Side-chain swaps in a minibinder for a Nitrosomonas PAS domain protein

The target was a PAS domain-containing protein from Nitrosomonas sp., possibly a single domain of it.

Target sequence: MNSAPMEASNTAPIEFKPIANEAFAVMIVSEQGLIYDCSEKGASLLGWMQHDLIGRSVAEVIPKLASITLLKQGRANAYLRFLSRIGHHFELIGKNDMRTTGEIFFSDVQQEGVHYLLLTIQLN

Starting binder sequence: MSSSSSERAAFIAYLADAIAAEIAEHPEEEDEFFVDDDARRFFARFLSEEEFEELRRLVRRRLRRR

Here is the predicted structure of the unmutated complex.
Amino acid sequence: MNSAPMEASNTAPIEFKPIANEAFAVMIVSEQGLIYDCSEKGASLLGWMQHDLIGRSVAEVIPKLASITLLKQGRANAYLRFLSRIGHHFELIGKNDMRTTGEIFFSDVQQEGVHYLLLTIQLN
Amino acid sequence: MSSSSSERAAFIAYLADAIAAEIAEHPEEEDEFFVDDDARRFFARFLSEEEFEELRRLVRRRLRRR
Repeated sequence: MNSAPMEASNTAPIEFKPIANEAFAVMIVSEQGLIYDCSEKGASLLGWMQHDLIGRSVAEVIPKLASITLLKQGRANAYLRFLSRIGHHFELIGKNDMRTTGEIFFSDVQQEGVHYLLLTIQLN
Repeated sequence: MSSSSSERAAFIAYLADAIAAEIAEHPEEEDEFFVDDDARRFFARFLSEEEFEELRRLVRRRLRRR
């Protein structure tokens, strides 16, 4: 079954309440690790244009995710959720290989039976 | 100063609490920590093998109290 492209362009901000509306990015990532959507403000904070991120591998922005199974049985990988809980700082790669760090909060969302990884990235 | 053994034990208990909290509703997810290579390599950077097995044991104990 093919999922229709997500037409919802209102993925940011999500109902998740980040700390103080500080610098953060919101991304929706497919099970295969492709960036399906990203907030325009979030892409800019990472030095990317939003349209340049869509369709790219999330591992180009967050290298640690390159080898990790992102979703298991429709749920965000428990190891990733644990890293969020303990405040792990991920390396983040901006456009032109600018490097910074941030905390990432992992959850999952579903649309028409298809599960996606939802990332909220809090920049330091 | 407290024993470093006491500080290590508290740290392992903290990790066990964090893992158990994330997987309480789906206990089978413990394999994503104790079988999966990425998680094992992560813990190996700061836990001994004995401490890792203790962590596994503590997580299982916490999940059994449900």

All structures and binding outcomes here were predicted by computer, and none was measured.

The first candidate changed the binder's Glu32 to Asp, Asp38 to Asn and Arg66 to Gln, for a predicted gain. In helix 2, Glu32 had rested against the target's Lys72 and Ala78. The shorter Asp gave up a hydrogen bond to the Ala78 backbone but formed a salt bridge with Lys72. In helix 3, Asn38 kept the hydrogen bond to the target's Ser67 and added one to its backbone, which an amide can do because it donates as well as accepts. Position 66 made no lasting target contact. The swaps shared the credit, and this design became the template, the best so far and the basis for further swaps.

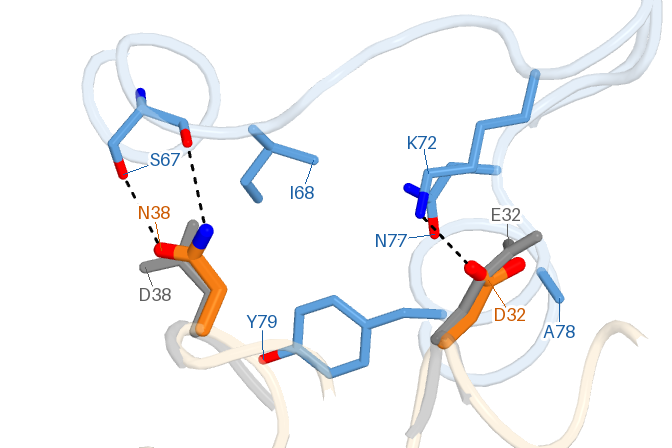
Glu32 to Asp and Asp38 to Asn near the target's Ser67, Lys72 and Ala78, with old side chains gray, new ones orange and target residues blue. In every panel, a dashed line is a polar contact in that particular model; the text counts only contacts that most of the models share.

Candidate 2 changed Ser3 to Leu and Glu22 to Asp. The predicted loss was large, and the binder could not be placed reliably. Ser3 lay in a loop clear of the target, while Glu22, in helix 1, had formed salt bridges with the target's Arg81 and Arg85. Asp keeps the charge with less reach, but the two swaps could not be judged separately.

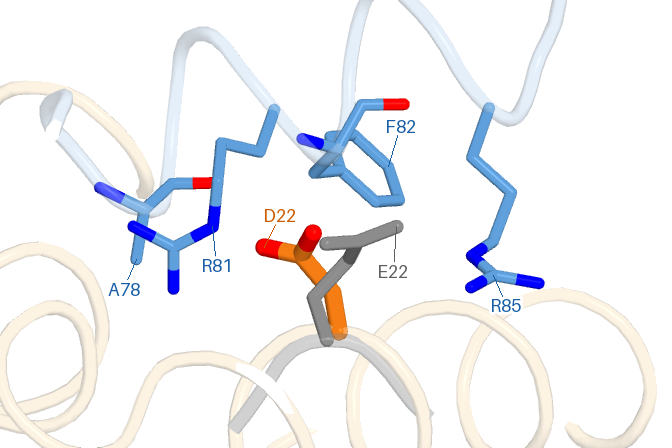
Glu22 to Asp, overlaid on the template's pose near the target's Arg81 and Arg85.

With Ile19 to Val and Ala39 to Val, candidate 3 was predicted to bind more tightly. Both positions kept their target partners, Phe82 for 19 and Tyr79 for 39. Elsewhere, the binder's Asp36 gained a salt bridge to the target's Lys72, Asn38 reached Tyr79 and Phe42 reached Phe82, while Leu15 eased away from Phe82, and Glu29 and Asp32 from Ala78. Trimming one nonpolar side chain and enlarging another may have reseated the helices around the two target rings. This became the template.

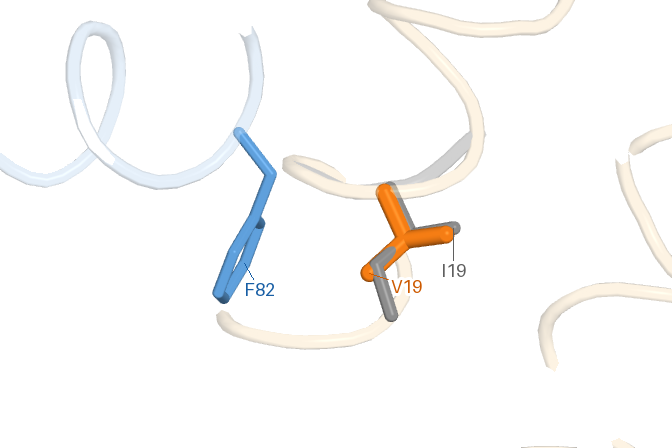
Ile19 to Val beside the target's Phe82.

Candidate 4 paired Glu22 to Gln with Ile23 to His, and the predicted effect was strongly negative. The binder adopted a different pose. Gln22 still touched the target's Arg81 but, being neutral, could not keep the salt bridges, and the backbone hydrogen bond went too. His23 lost the faint contact Ile had made with the target's Ala78 and Arg81. Either swap could have contributed.

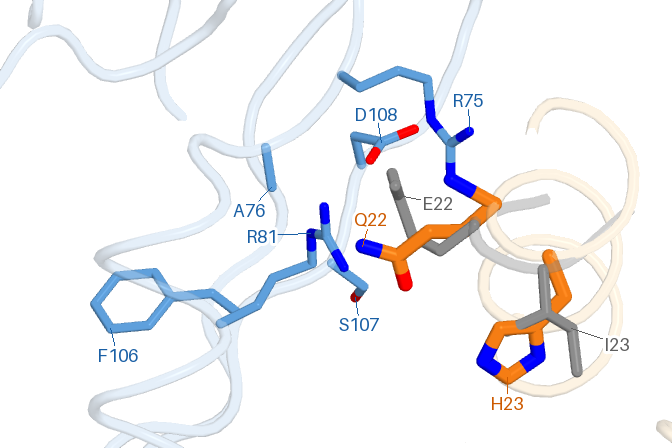
Glu22 to Gln and Ile23 to His near the target's Arg75 and Arg81, with the old binder overlaid on the new pose.

Val19 to Ile and Glu29 to Phe gave candidate 5 a large predicted loss, with no dependable binding position. In helix 2, Glu29 had formed salt bridges with the target's Arg75 and Arg81, which a phenyl ring cannot replace. Since Ile19 had sat against the target's Phe82 in earlier designs, the missing charge was the likelier cause.

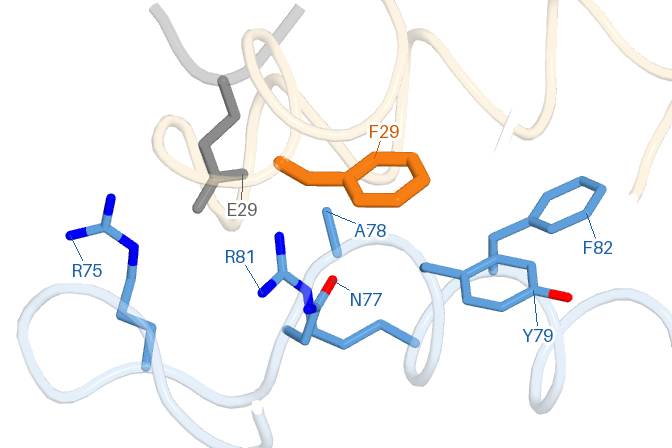
Glu29 to Phe, overlaid on the template's pose near the target's Arg75 and Arg81.

Candidate 6, carrying Leu15 to Met and Asp32 to Glu, was predicted to bind far more weakly. The pose shifted: Met15 met the target's Phe105 where Leu had grazed Phe82, and Glu32 paired with the target's Arg85 instead of Lys72. The binder's Tyr14 also left the target's Ile86. The new contacts apparently did not make up for the old arrangement, though which swap moved the binder was unclear.

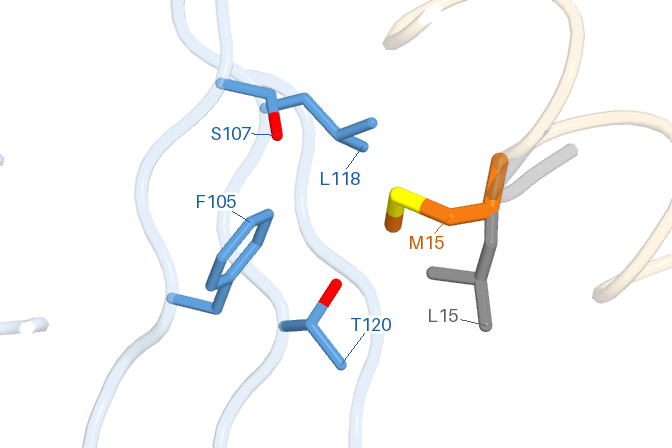
Leu15 to Met near the target's Phe105, with the old binder overlaid on the new pose.

Candidate 7 combined Val19 to Ile with Glu29 to Tyr. A large predicted loss followed, and the placement was uncertain. Tyrosine's hydroxyl can form hydrogen bonds, but it offers no negative charge to the target's Arg75 and Arg81. This fitted a need for an acid at 29, although Ile19 was again present.

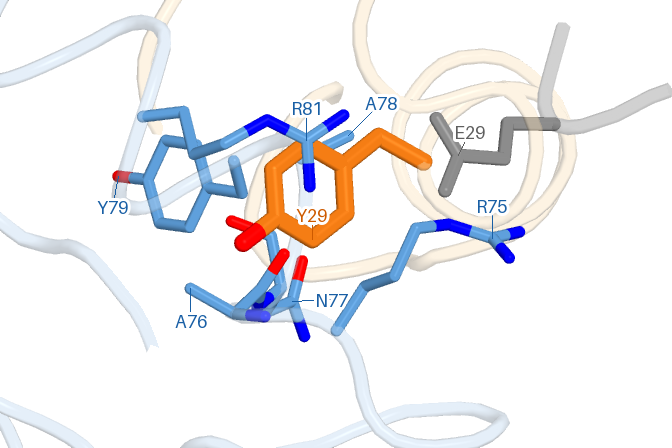
Glu29 to Tyr, overlaid on the template's pose near the target's Arg75 and Arg81.

For Ala18 to Leu and Phe43 to Tyr, in candidate 8, the predicted effect was sharply negative, and no trustworthy complex emerged. Ala18 in helix 1 had lain against the target's Phe82 and Arg85, and Phe43 in helix 3 also touched Phe82. Leu may have crowded a snug spot, or the added hydroxyl may have suited its nonpolar surroundings poorly.

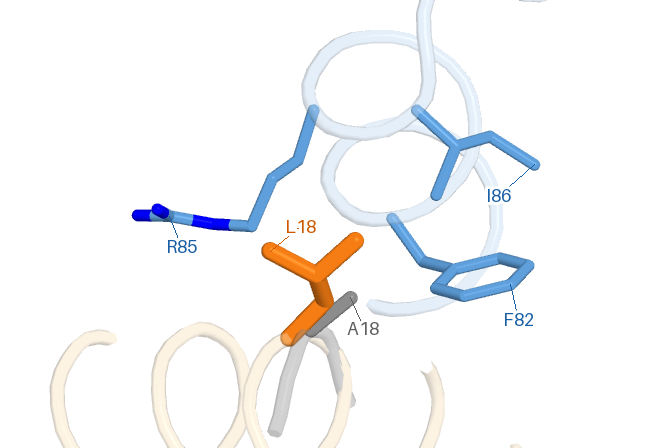
Ala18 to Leu, overlaid on the template's pose near the target's Phe82, Arg85 and Ile86.

Candidate 9 changed Glu22 to Tyr, Glu28 to Gln and Phe43 to Leu, and was predicted to bind much more weakly. Its position could not be established. The swaps removed the acid facing the target's Arg81 and Arg85, another paired with Arg75, and a ring touching Phe82. Any of these could have mattered.

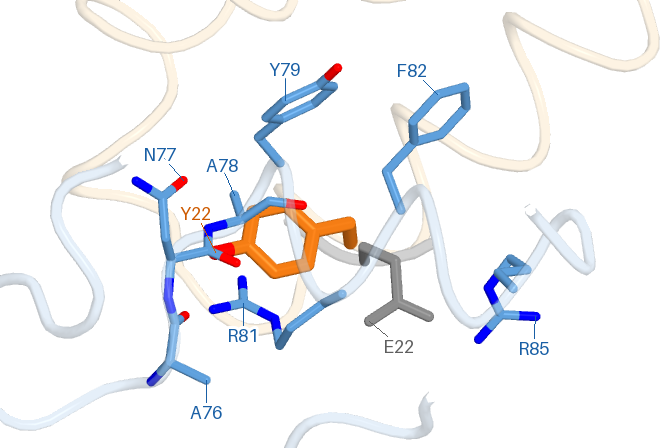
Glu22 to Tyr, overlaid on the template's pose near the target's Arg81, Phe82 and Arg85.

Ala21 to Lys with Glu22 to Phe brought candidate 10 a large predicted loss and no reliable pose. Ala21 had touched the target's Arg85, so Lys introduced a positive charge near that arginine just as Phe removed the neighboring negative one. Repulsion and lost salt bridges were both plausible causes.

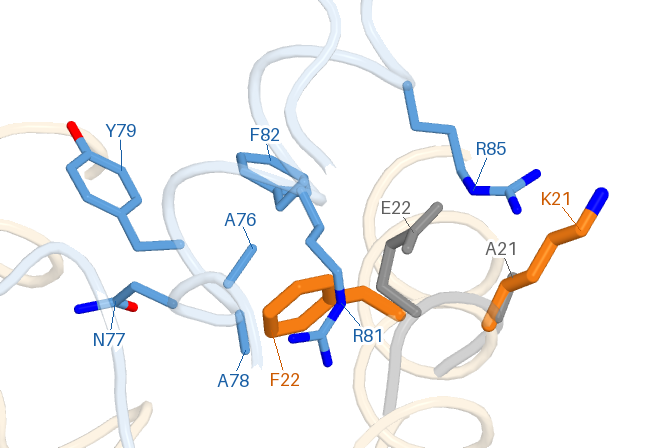
Ala21 to Lys and Glu22 to Phe, overlaid on the template's pose near the target's Arg81 and Arg85.

Candidate 11 carried His26 to Asp, Glu29 to Tyr and Asp32 to Glu. The predicted effect was heavily negative, with the binding position unresolved. His26, in a loop, had leaned on the target's Arg75, and Asp32 had paired with Lys72. An acid at 26 might seem a match for Arg75, but it did not rescue a design lacking Glu29.

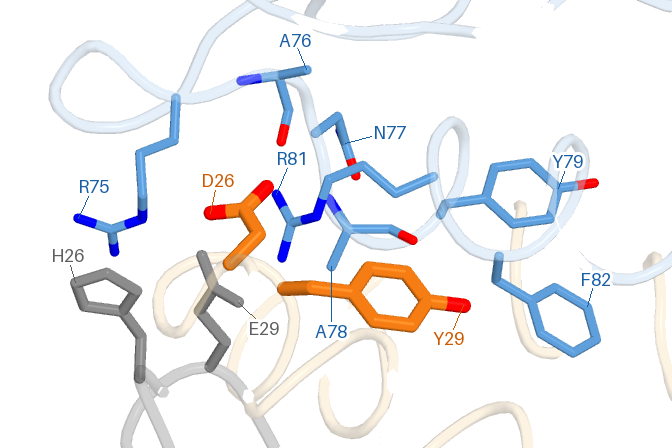
His26 to Asp and Glu29 to Tyr, overlaid on the template's pose near the target's Arg75 and Arg81.

Candidate 12 changed Phe33 to Val and Phe43 to Val, for a large predicted loss and no convincing placement. From helix 2, Phe33 had spanned the target's Ala78, Tyr79 and Phe82, while Phe43 also met Phe82. Two small valines probably left this nonpolar patch poorly covered and may have loosened the binder's own core.

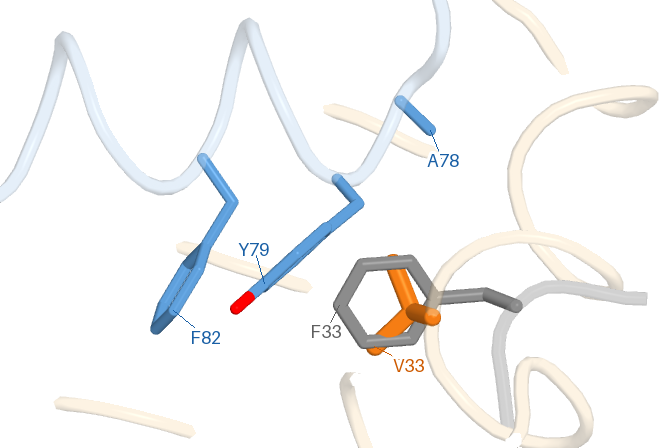
Phe33 to Val, overlaid on the template's pose near the target's Ala78, Tyr79 and Phe82.

With Tyr14 to Phe and Glu28 to Gly, candidate 13 was predicted to bind far more weakly. Phe14 kept the contact with the target's Ile86, and the binder's Leu15 regained Phe82. Gly28, however, lost the salt bridge to the target's Arg75, as did Glu29, and Asp32 parted from Lys72. Glycine removes the charge and tends to destabilize helices, so a disturbed helix 2 was a reasonable but unproven explanation.

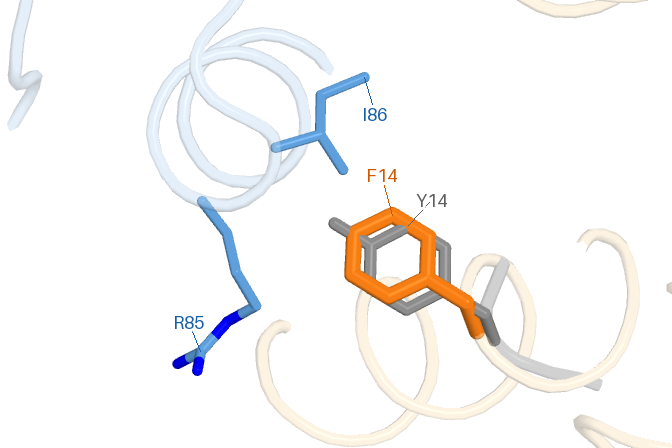
Tyr14 to Phe near the target's Arg85 and Ile86.

Candidate 14 changed only Ser3 to Leu, and the predicted loss was large. The pose shifted although neither side chain made lasting contact with the target, so the contacts did not explain the result. It also meant that candidate 2 could not be counted as firm evidence against Asp22.

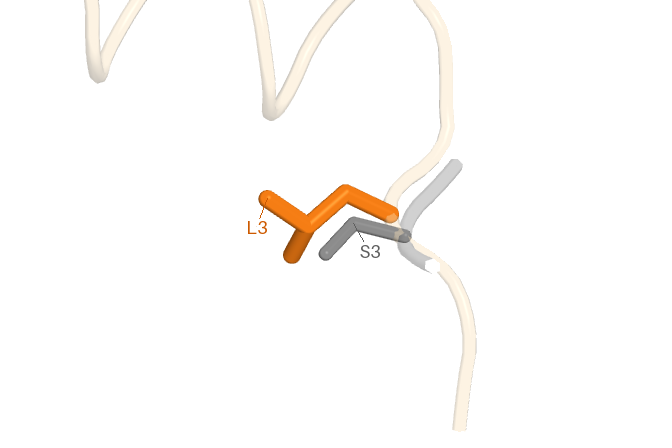
Ser3 to Leu, with no target residue near enough to draw.

Candidate 15 changed only Leu15 to Phe, and the predicted effect was positive. Leu, in helix 1, had just brushed the target's Phe82, whereas the new ring settled against it. The broader aromatic surface probably closed a gap that Leu had left. This candidate became the template.

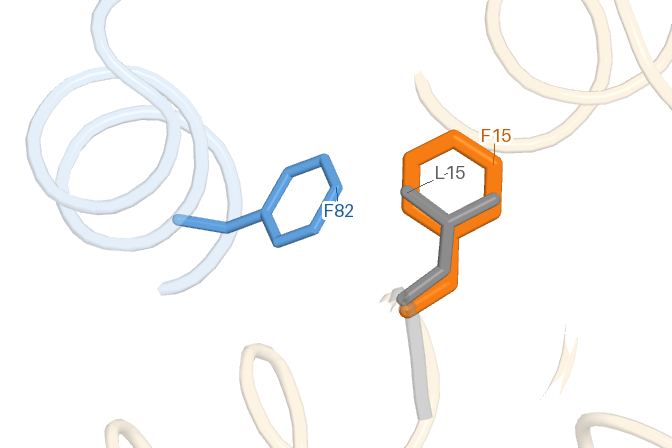
Leu15 to Phe beside the target's Phe82.

Val19 to Tyr and Glu29 to Tyr gave candidate 16 a steep predicted loss, and the complex could not be modelled with confidence. Tyr19 may have been too bulky for the spot Val filled beside the target's Phe82. Tyr29 again removed the acid serving the target's Arg75 and Arg81, the change common to every candidate that altered this position.

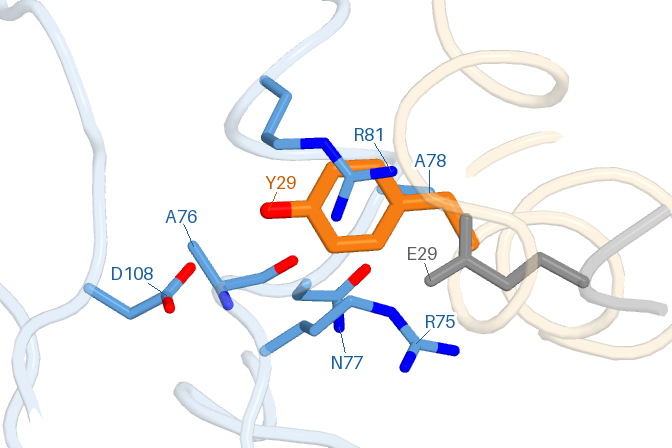
Glu29 to Tyr, overlaid on the template's pose near the target's Arg75 and Arg81.

Candidate 17, with Glu30 to Phe in helix 2 and Arg45 to Gln in helix 3, was predicted to bind more tightly. Neither position held a lasting target contact before or after, so the contacts offered no explanation. Both swaps were carried into the new template.

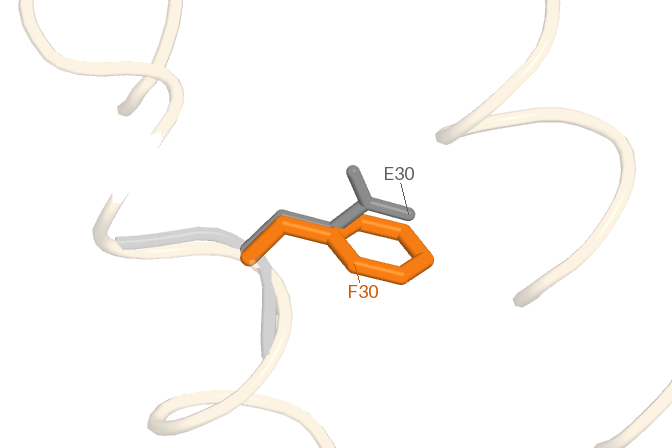
Glu30 to Phe, with no target residue near enough to draw.

Candidate 18 changed Glu22 to Arg alone, for a large predicted loss. Arg22 kept the backbone hydrogen bond to the target's Arg81 and touched Arg81 and Phe82, but the salt bridges vanished and its positive charge lay close to the target's Arg85. This isolated swap suggested that touching the target here was not enough without the complementary charge.

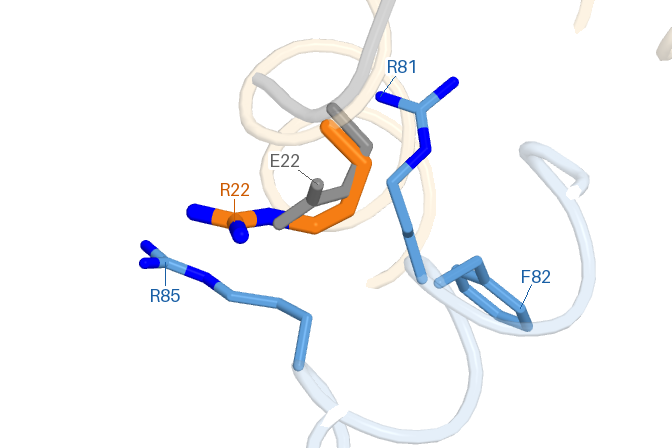
Glu22 to Arg near the target's Arg81, Phe82 and Arg85.

With Ile23 to His alone, candidate 19 was predicted to bind more weakly. Ile had skimmed the target's Ala78 and Arg81, while His skimmed only Ala78. The pose shifted, and the binder's His26 lost its hydrogen bond to the target's Arg75. Ile23 may therefore have helped position the nearby loop. His23 could also have caused part of the larger predicted loss in candidate 4.

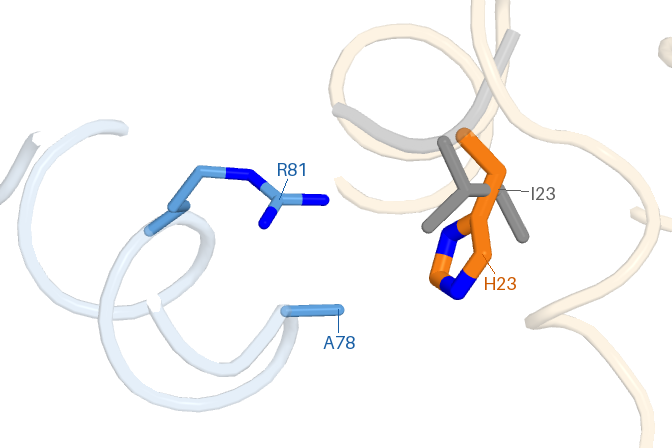
Ile23 to His near the target's Ala78 and Arg81.

The best design overall was candidate 17, which had a confidently modelled interface and was predicted to bind far more tightly than the starting binder. It carried the new residues Phe15, Val19, Phe30, Asp32, Asn38, Val39, Gln45 and Gln66.

Final binder sequence: MSSSSSERAAFIAYFADAVAAEIAEHPEEFDDFFVDDNVRRFFAQFLSEEEFEELRRLVRRRLRRQ

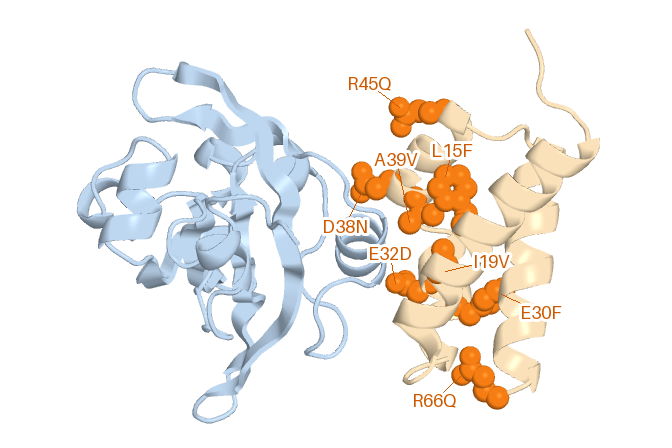
The whole final complex, with the target pale blue, the binder pale orange and side chains that differ from the start as orange spheres.

Against this target, the predictions favored close nonpolar coverage of the helix bearing Tyr79, Phe82, Leu83 and Ile86. The binder supplied rings at 14, 15, 33, 42 and 43, with compact side chains at 18, 19, 21 and 39. Phe15 was the only swap to give a predicted gain in isolation.

Around that patch, the predictions favored acids facing the target's positive charges: Glu22 for Arg81 and Arg85, Glu29 for Arg75 and Arg81, Glu28 for Arg75, and Asp32 and Asp36 for Lys72. The binder's His26 and Asn38 added hydrogen bonds to the target's Arg75 and Ser67 backbone, respectively.

The predictions most clearly disfavored Arg22, His23 and, for no evident reason, Leu3, each tested alone in the binder. Removing the acid at 22, 28 or 29, enlarging 18, 19 or 21, and shrinking the rings at 33 and 43 also accompanied large predicted losses. Apart from Arg22, those changes always came with other swaps, so the case for avoiding each was less certain.